Target, small ribosomal subunit protein bS20 from a Clostridiales bacterium: MPNIVSAKKRVQVAKIKTLRNNMIRSSYKSAIRKFEEALLTKDLNLVETNFKNAISKIDKAKSKGVLKANTAARKKATLARKLNNNAK

Starting nanobody: QVQLQESGGGLVQAGGSLRLSCAASGTISNIFGMGWYRQAPGKERELVASIYFDVLEDYADSVKGRFTISRDNAKNTVYLQMNSLKPEDTAVYYCAVGVLFSGDGIRIIAYWGQGTQVTVSS

The predicted pose of the binder on its target:
Amino acid sequence: MPNIVSAKKRVQVAKIKTLRNNMIRSSYKSAIRKFEEALLTKDLNLVETNFKNAISKIDKAKSKGVLKANTAARKKATLARKLNNNAK
Amino acid sequence: QVQLQESGGGLVQAGGSLRLSCAASGTISNIFGMGWYRQAPGKERELVASIYFDVLEDYADSVKGRFTISRDNAKNTVYLQMNSLKPEDTAVYYCAVGVLFSGDGIRIIAYWGQGTQVTVSS
Repeated sequence: MPNIVSAKKRVQVAKIKTLRNNMIRSSYKSAIRKFEEALLTKDLNLVETNFKNAISKIDKAKSKGVLKANTAARKKATLARKLNNNAK
Repeated sequence: QVQLQESGGGLVQAGGSLRLSCAASGTISNIFGMGWYRQAPGKERELVASIYFDVLEDYADSVKGRFTISRDNAKNTVYLQMNSLKPEDTAVYYCAVGVLFSGDGIRIIAYWGQGTQVTVSS
């Protein structure tokens, strides 16, 4: 039977993981938005930098279990499609 | 202008391997993507594989696990390693390069090679 101390420790671990996962989601969502905004500029270096950063954050979210493999692949494919469509 | 030279095509038996190369030359700046398309007789040209800024590889479902794209930035050359080849891989393979320009916003121009024949016999 778990004791009261074991139950409190499990609840605290779950809260920490939820906060971490929310930060990871916010990070890849922000990186995607920044790439999309870069496509509306004339800055070629910003487009490249923000594309690489968005890919990195999506891959991190996949590796941390926040994104499933198929979902991460679809998000990365969408970034490539937006780049090919010249931000249309 | 960018000029593309494909090489490495040929005739191979099913289960064999080929490695395609595509060297880009000319006024080369701001290449964002390089890739391979193929066109079989009576079919539309289709994407086979592409690589974007050396950080994202994209493959057609029909070639996943068998083909690997790679890029040598120093030579502006893209490679396609084709393993476990099947007769349905028979096609003309075209190299394509995408270049970013800063004009009225971000613009893309695509350049195409002349194609190299790949024939896979059963």

The site is a mostly helical target surface. Hydrophobic Leu44, Val47, Phe51, Ile55 and Leu83 lie among polar Glu48, Lys52 and Asn84, beside a loop from Thr41 to Asp43. The nanobody, numbered sequentially, meets it with CDR1 (Asn30, Phe32), CDR2 (Tyr52, Phe53, Val55, Leu56) and CDR3 (Ser102, Ile106, Ile108). All structures and binding effects here are model predictions, so experiments might disagree. Each variant is built on and compared with the reference, meaning the best design so far.

Relative to the starting reference, Phe53Arg is predicted to make a far poorer binder. The original ring rests against target Glu48, Phe51, Lys52 and Leu83, while the variant finds no reliable pose. Arginine could pair with Glu48, but probably cannot replace that broad nonpolar surface.

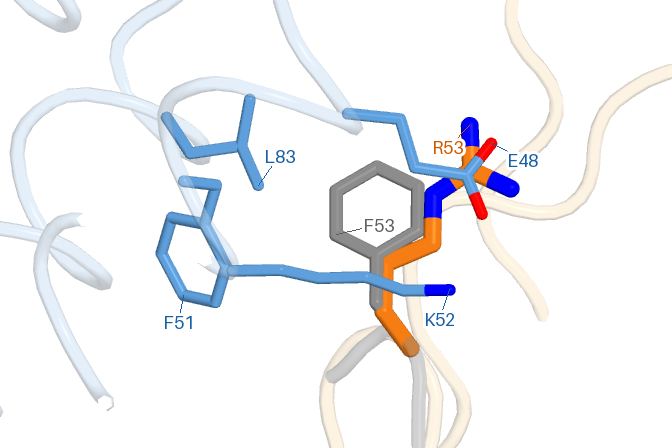
Phe53Arg laid onto the earlier pose near target Glu48, Phe51, Lys52 and Leu83, with the old side chain gray, the new one orange and target residues blue. Throughout, dashed lines are the polar contacts of just the one model drawn; the text counts only contacts that most of the models share.

Phe32Arg versus the reference: a large predicted advantage to the reference. Phe32 covers target Leu83, and with arginine the placement becomes uncertain. Putting a charge against a leucine is a plausible cause.

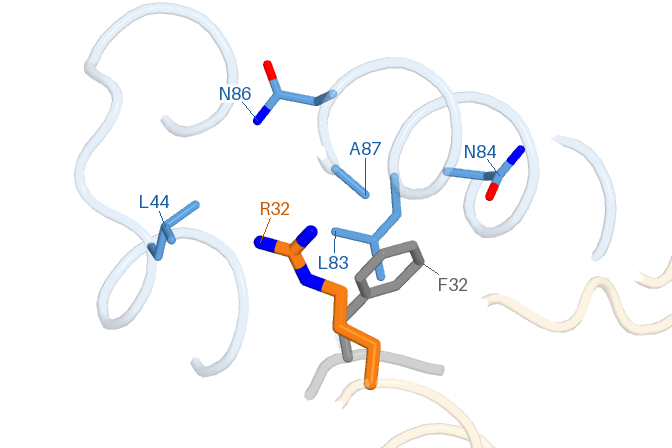
Phe32Arg with target Leu44, Leu83 and Asn84.

In CDR3, Phe101Val leaves predicted affinity about the same. Both side chains only graze target Leu44, so the ring seems to contribute little. The reference stays.

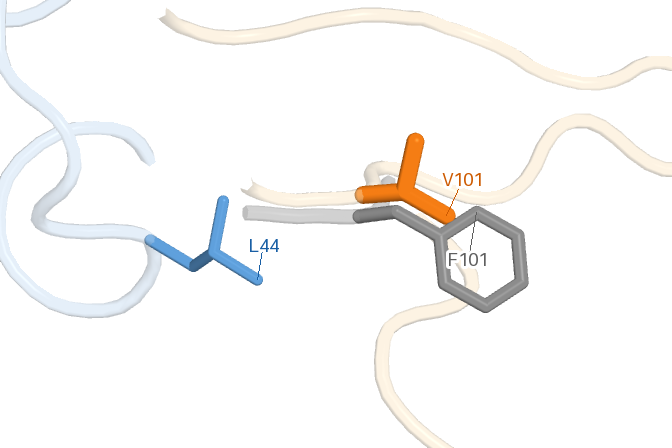
Phe101Val with target Leu44.

With Phe32Lys and Phe53Tyr, the nanobody is expected to associate far less readily. No dependable pose emerges. A second positive charge at 32 may spoil the contact with target Leu83, though the added hydroxyl at 53 could also be responsible.

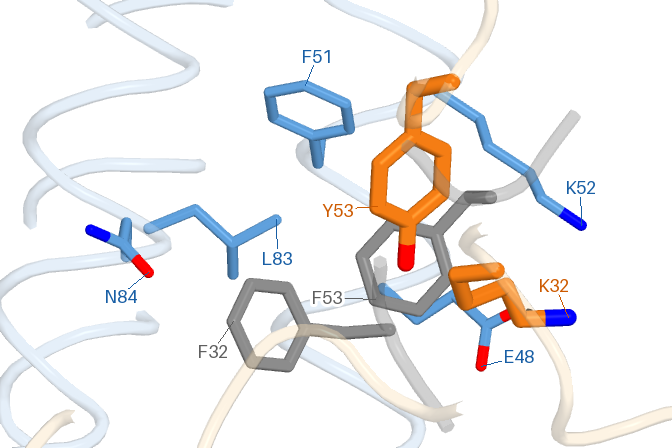
Phe32Lys and Phe53Tyr with target Glu48, Phe51, Lys52 and Leu83.

The short version for Leu100Met with Ile108Thr: much worse predicted binding. Leu100 brushes target Leu44, Val47 and Leu83, and Ile108 lies against target Asn84. The variant cannot be placed confidently, and these modest contacts do not explain why.

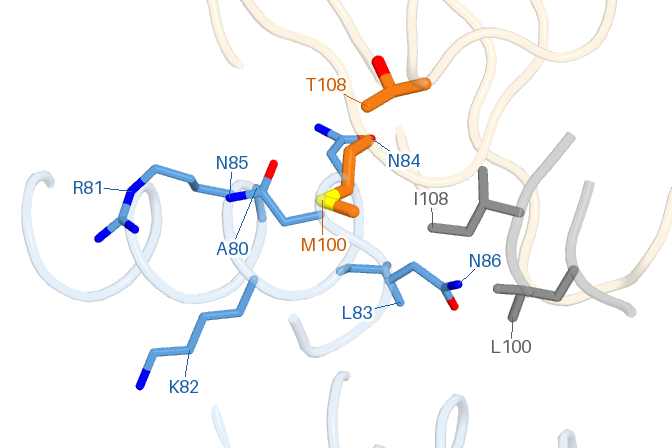
Leu100Met and Ile108Thr laid onto the earlier pose near target Leu83, Asn84 and Asn86.

Phe101Val plus Gly103Ala gives a poorer binder in the model. Their faint contacts with target Leu44 and Lys42 persist, and binder Ile108 even gains target Leu83. Since Phe101Val alone is neutral, suspicion falls on losing glycine, whose backbone freedom the loop may need.

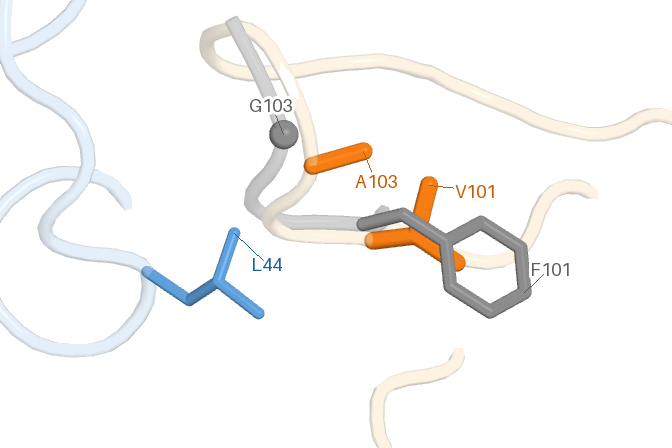
Phe101Val and Gly103Ala with target Leu44.

For Tyr52Trp with Phe101Gln, the prediction heavily favors the reference. Tyr52 sits against target Phe51 and Ala80 and hydrogen-bonds to Asn84; the variant has no convincing pose. Tryptophan's bulk and missing hydroxyl are plausible causes, but the glutamine is not tested separately.

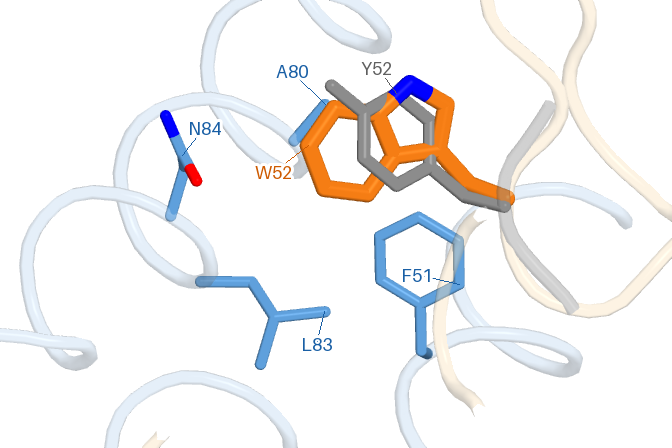
Tyr52Trp with target Phe51, Ala80, Leu83 and Asn84.

Together, Asn30Lys and Ser102Ala increase predicted affinity. Asn30 touches only target Leu44, whereas lysine also hydrogen-bonds to Asn45 and forms a salt bridge with Glu48. Ala102 gives up serine's hydrogen bond to the target Lys42 backbone but rests against Lys42 and Leu44.

Elsewhere, binder Phe32 gains target Phe51 and Ala80, while CDR2 sheds some contacts, including the Tyr52 hydrogen bond. The new charge pair is an attractive explanation, although neither replacement is isolated. Both enter the reference.

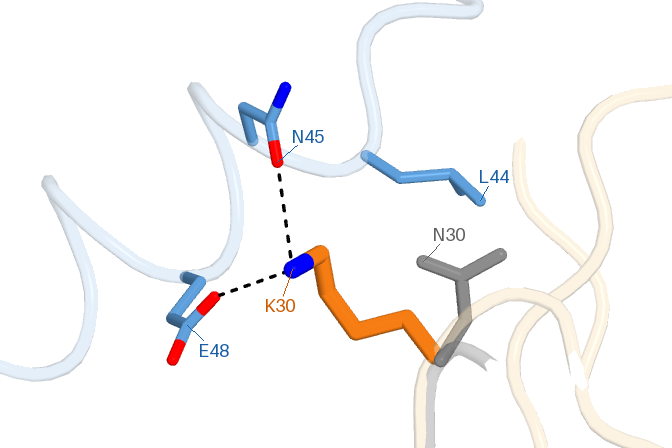
Asn30Lys with target Leu44, Asn45 and Glu48.

The variant carrying Tyr52Asn and Phe53Tyr is modelled as associating far less readily. The pose changes, and neither new residue holds a steady contact. Both original rings touch target Phe51, so disturbing them together may remove an anchor.

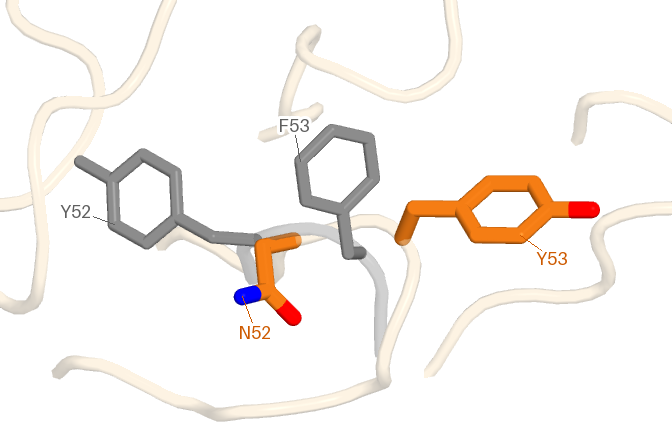
Tyr52Asn and Phe53Tyr, with the old binder laid onto the new pose and no target residue close enough to draw.

For Val55Thr, expect worse binding. Valine touches target Phe51 and Lys52, but threonine keeps only Lys52, and binder Ile106 loses its backbone hydrogen bond to target Asn86. The two side chains are similar in shape, which suggests that polarity is unwelcome beside Phe51.

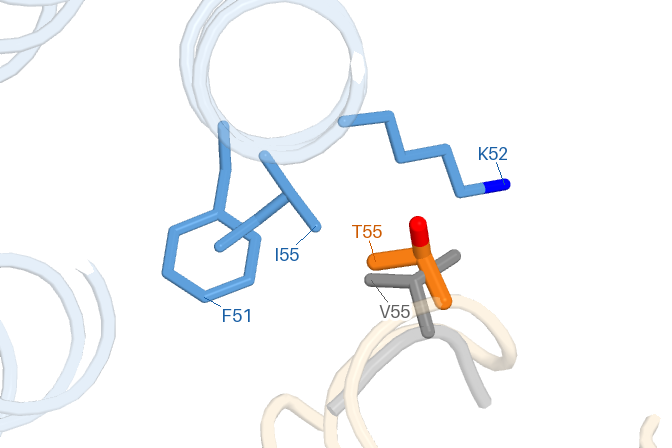
Val55Thr with target Phe51, Lys52 and Ile55.

Leu100Met, now alone, makes a better predicted binder. Leucine at this stage contacts target Leu44 and Leu83; methionine contacts Leu44 and Val47. Its flexible, unbranched chain may fit this hydrophobic patch better, so the earlier loss may reflect Ile108Thr or the different background. Met100 is carried forward.

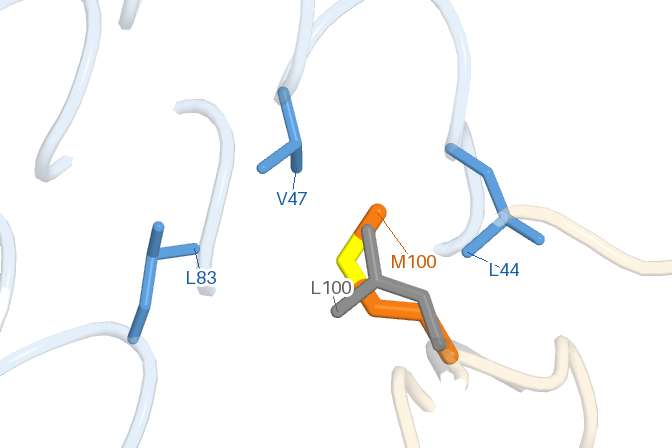
Leu100Met with target Leu44, Val47 and Leu83.

Phe101Tyr with Ile108Ser versus the reference: predicted advantage to the variant. Position 101 still just grazes target Leu44. Ile108, by now against target Asn86 and Ala87, gives way to a serine whose backbone hydrogen-bonds to that of Asn86. A small, unbranched residue may let the backbones approach, though the tyrosine could share the credit. Both replacements are kept, despite the loss of binder Asp54's salt bridge to target Lys52 and binder Ile106's contact with target Leu39.

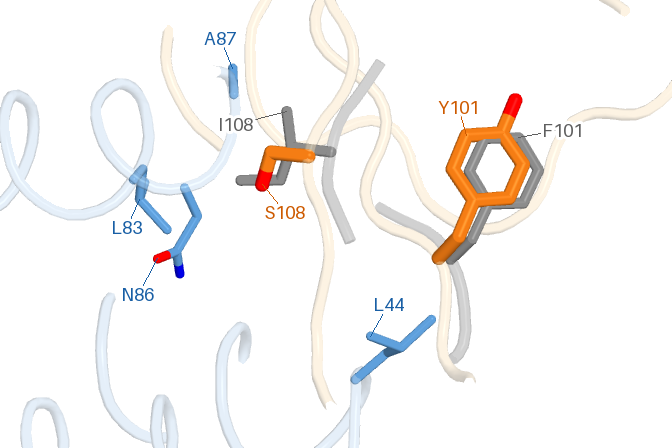
Phe101Tyr and Ile108Ser with target Leu44, Leu83, Asn86 and Ala87.

Ile109Leu does not appreciably alter computed affinity. A marginal contact with target Ala87 disappears and the Asp54 salt bridge returns. Position 109 looks peripheral, and the reference stands.

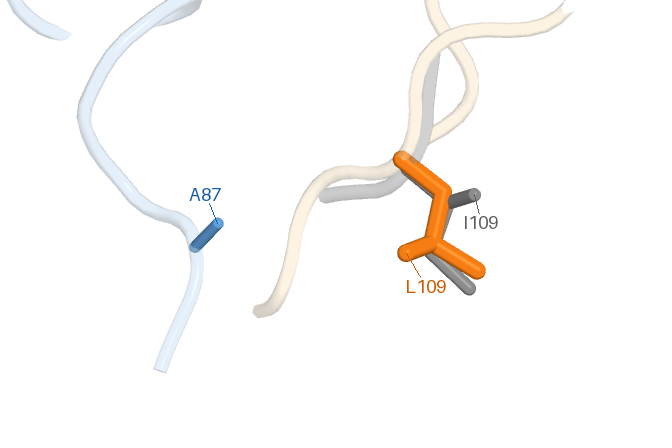
Ile109Leu with target Ala87.

With Ile106Val and Ala110Thr, the binder is predicted to associate about as readily as the reference. Ile106 lies against target Thr41, Lys42 and Leu44. Valine contacts Leu39 and Leu44, and its backbone hydrogen-bonds to Leu39, Thr41 and Asn86. However, binder Ala102 loses target Leu44, and position 110 loses its slight touch on target Ala87. Neither replacement is kept.

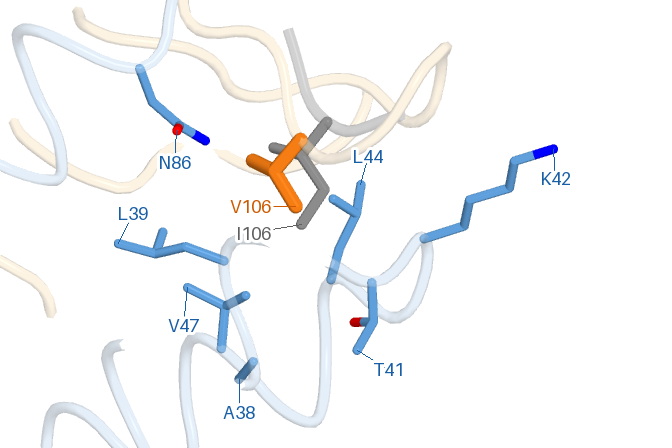
Ile106Val with target Leu39, Thr41, Leu44 and Asn86.

In brief, Phe32Met with Phe53Leu means much weaker predicted binding. Met32 retains target Leu83 and Asn84, while Leu53 keeps Glu48, Phe51 and Leu83 but misses Lys52. Binder Lys30, Leu56 and Met100 each lose a contact too. Hydrophobicity alone seems insufficient, and at least one ring probably matters for its shape.

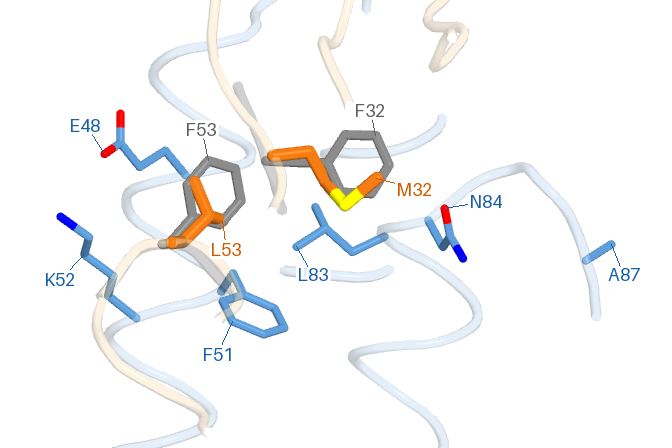
Phe32Met and Phe53Leu with target Glu48, Phe51, Lys52 and Leu83.

Ile106Val by itself yields a roughly equivalent binder in the model. The same backbone bonds appear and the Asp54 salt bridge returns, but binder Ala102 again loses target Leu44. Gains and losses apparently cancel, so isoleucine stays.

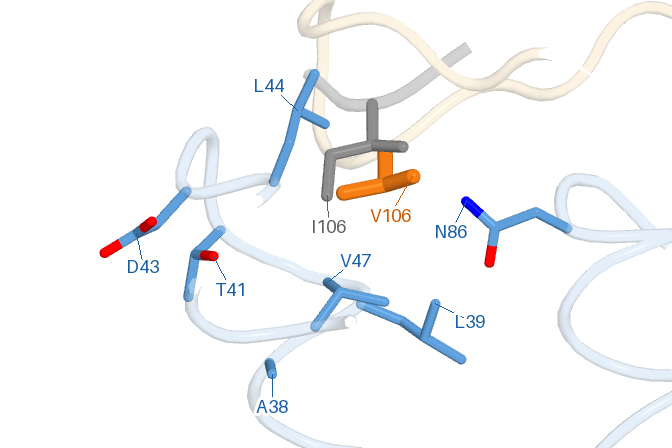
Ile106Val with target Leu39, Thr41, Leu44 and Asn86.

Asp104Glu plus Ile106Val against the reference is a predicted tie. Glutamate drops aspartate's faint contact with target Lys42. Valine again bonds to the target loop's backbone, now touching Val47 but without the Asn86 bond. Lengthening the acid brings no evident benefit, and the reference is unchanged.

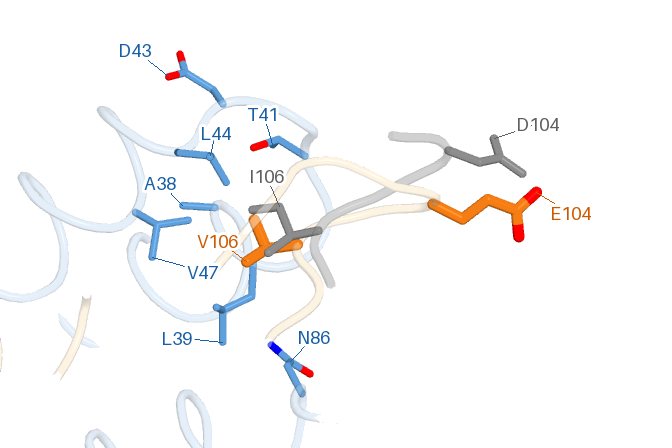
Asp104Glu and Ile106Val with target Leu39, Thr41, Leu44 and Val47.

Combining Tyr52Ser and Ile106Leu decreases predicted affinity. Serine keeps target Phe51 but loses Ala80 and the Asn84 hydrogen bond, which Tyr52 has regained in the reference. Leucine holds target Leu44 and trades Thr41 and Lys42 for Asn86, while binder Phe53 slips off target Lys52. Either replacement could account for the decline.

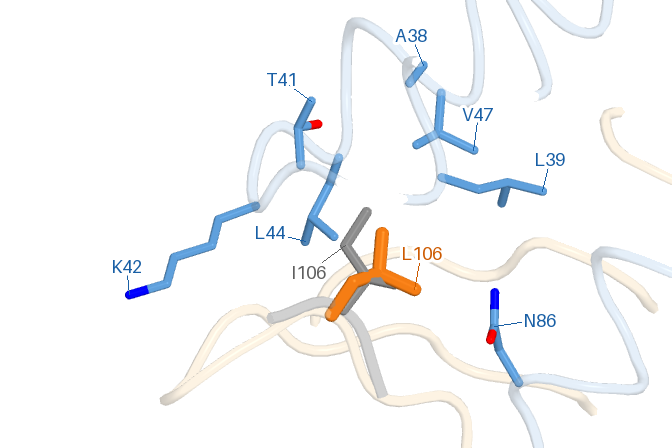
Ile106Leu with target Leu39, Thr41, Lys42, Leu44 and Asn86.

A nanobody with Tyr52Glu and Gly103Asp is expected to associate far less readily, and it has no trustworthy pose. Glutamate would put a charge where the ring meets target Phe51 and Ala80. Aspartate removes the possibly important glycine near target Lys42, so both are suspect.

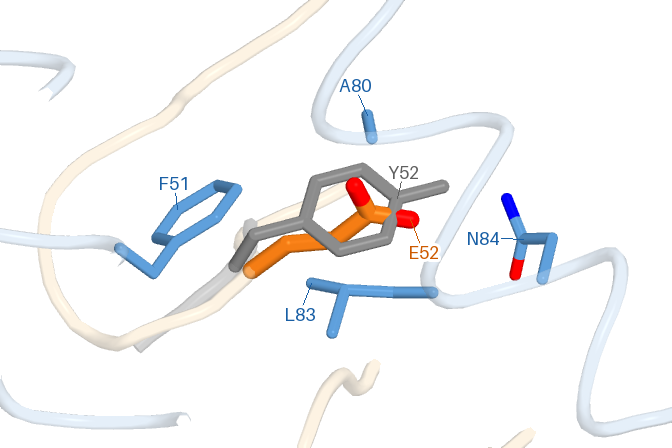
Tyr52Glu laid onto the earlier pose near target Phe51, Ala80, Leu83 and Asn84.

The best design overall carries Asn30Lys, Leu100Met, Phe101Tyr, Ser102Ala and Ile108Ser. It is predicted to bind far better than the start, with a confidently modelled interface.

Final nanobody: QVQLQESGGGLVQAGGSLRLSCAASGTISKIFGMGWYRQAPGKERELVASIYFDVLEDYADSVKGRFTISRDNAKNTVYLQMNSLKPEDTAVYYCAVGVMYAGDGIRSIAYWGQGTQVTVSS

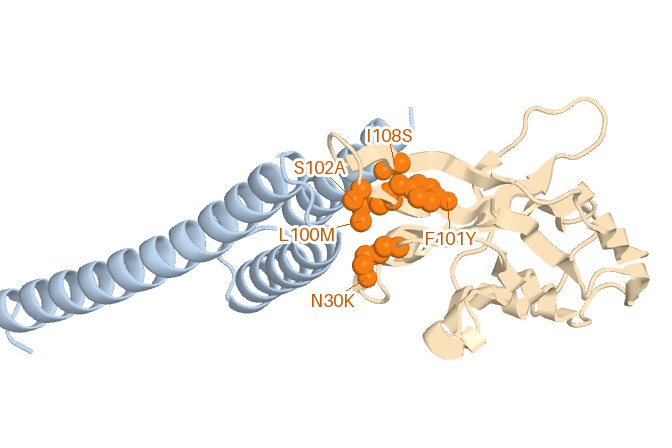
The whole final complex, with the target pale blue, the binder pale orange and side chains that differ from the start as orange spheres.

For this target, the predictions favor an aromatic core: binder Phe32 on target Leu83, Phe53 across target Glu48, Phe51, Lys52 and Leu83, and Tyr52 reaching from target Phe51 to Asn84. Nonpolar binder Val55 and Leu56 extend that cover over target Phe51 and Ile55. Around target Leu44, they favor methionine at binder position 100 and isoleucine or valine at 106.

At the edges, they favor binder Lys30 facing target Asn45 and Glu48, and Ser108 beside the target Asn86 backbone, though these arrive paired with Ala102 and Tyr101 respectively. Binder positions 101, 104, 109 and 110 look fairly tolerant. The predictions argue against positive charge at 32 or 53, a polar residue at 55 and, less certainly because other replacements accompany them, any departure from Tyr52 or Gly103.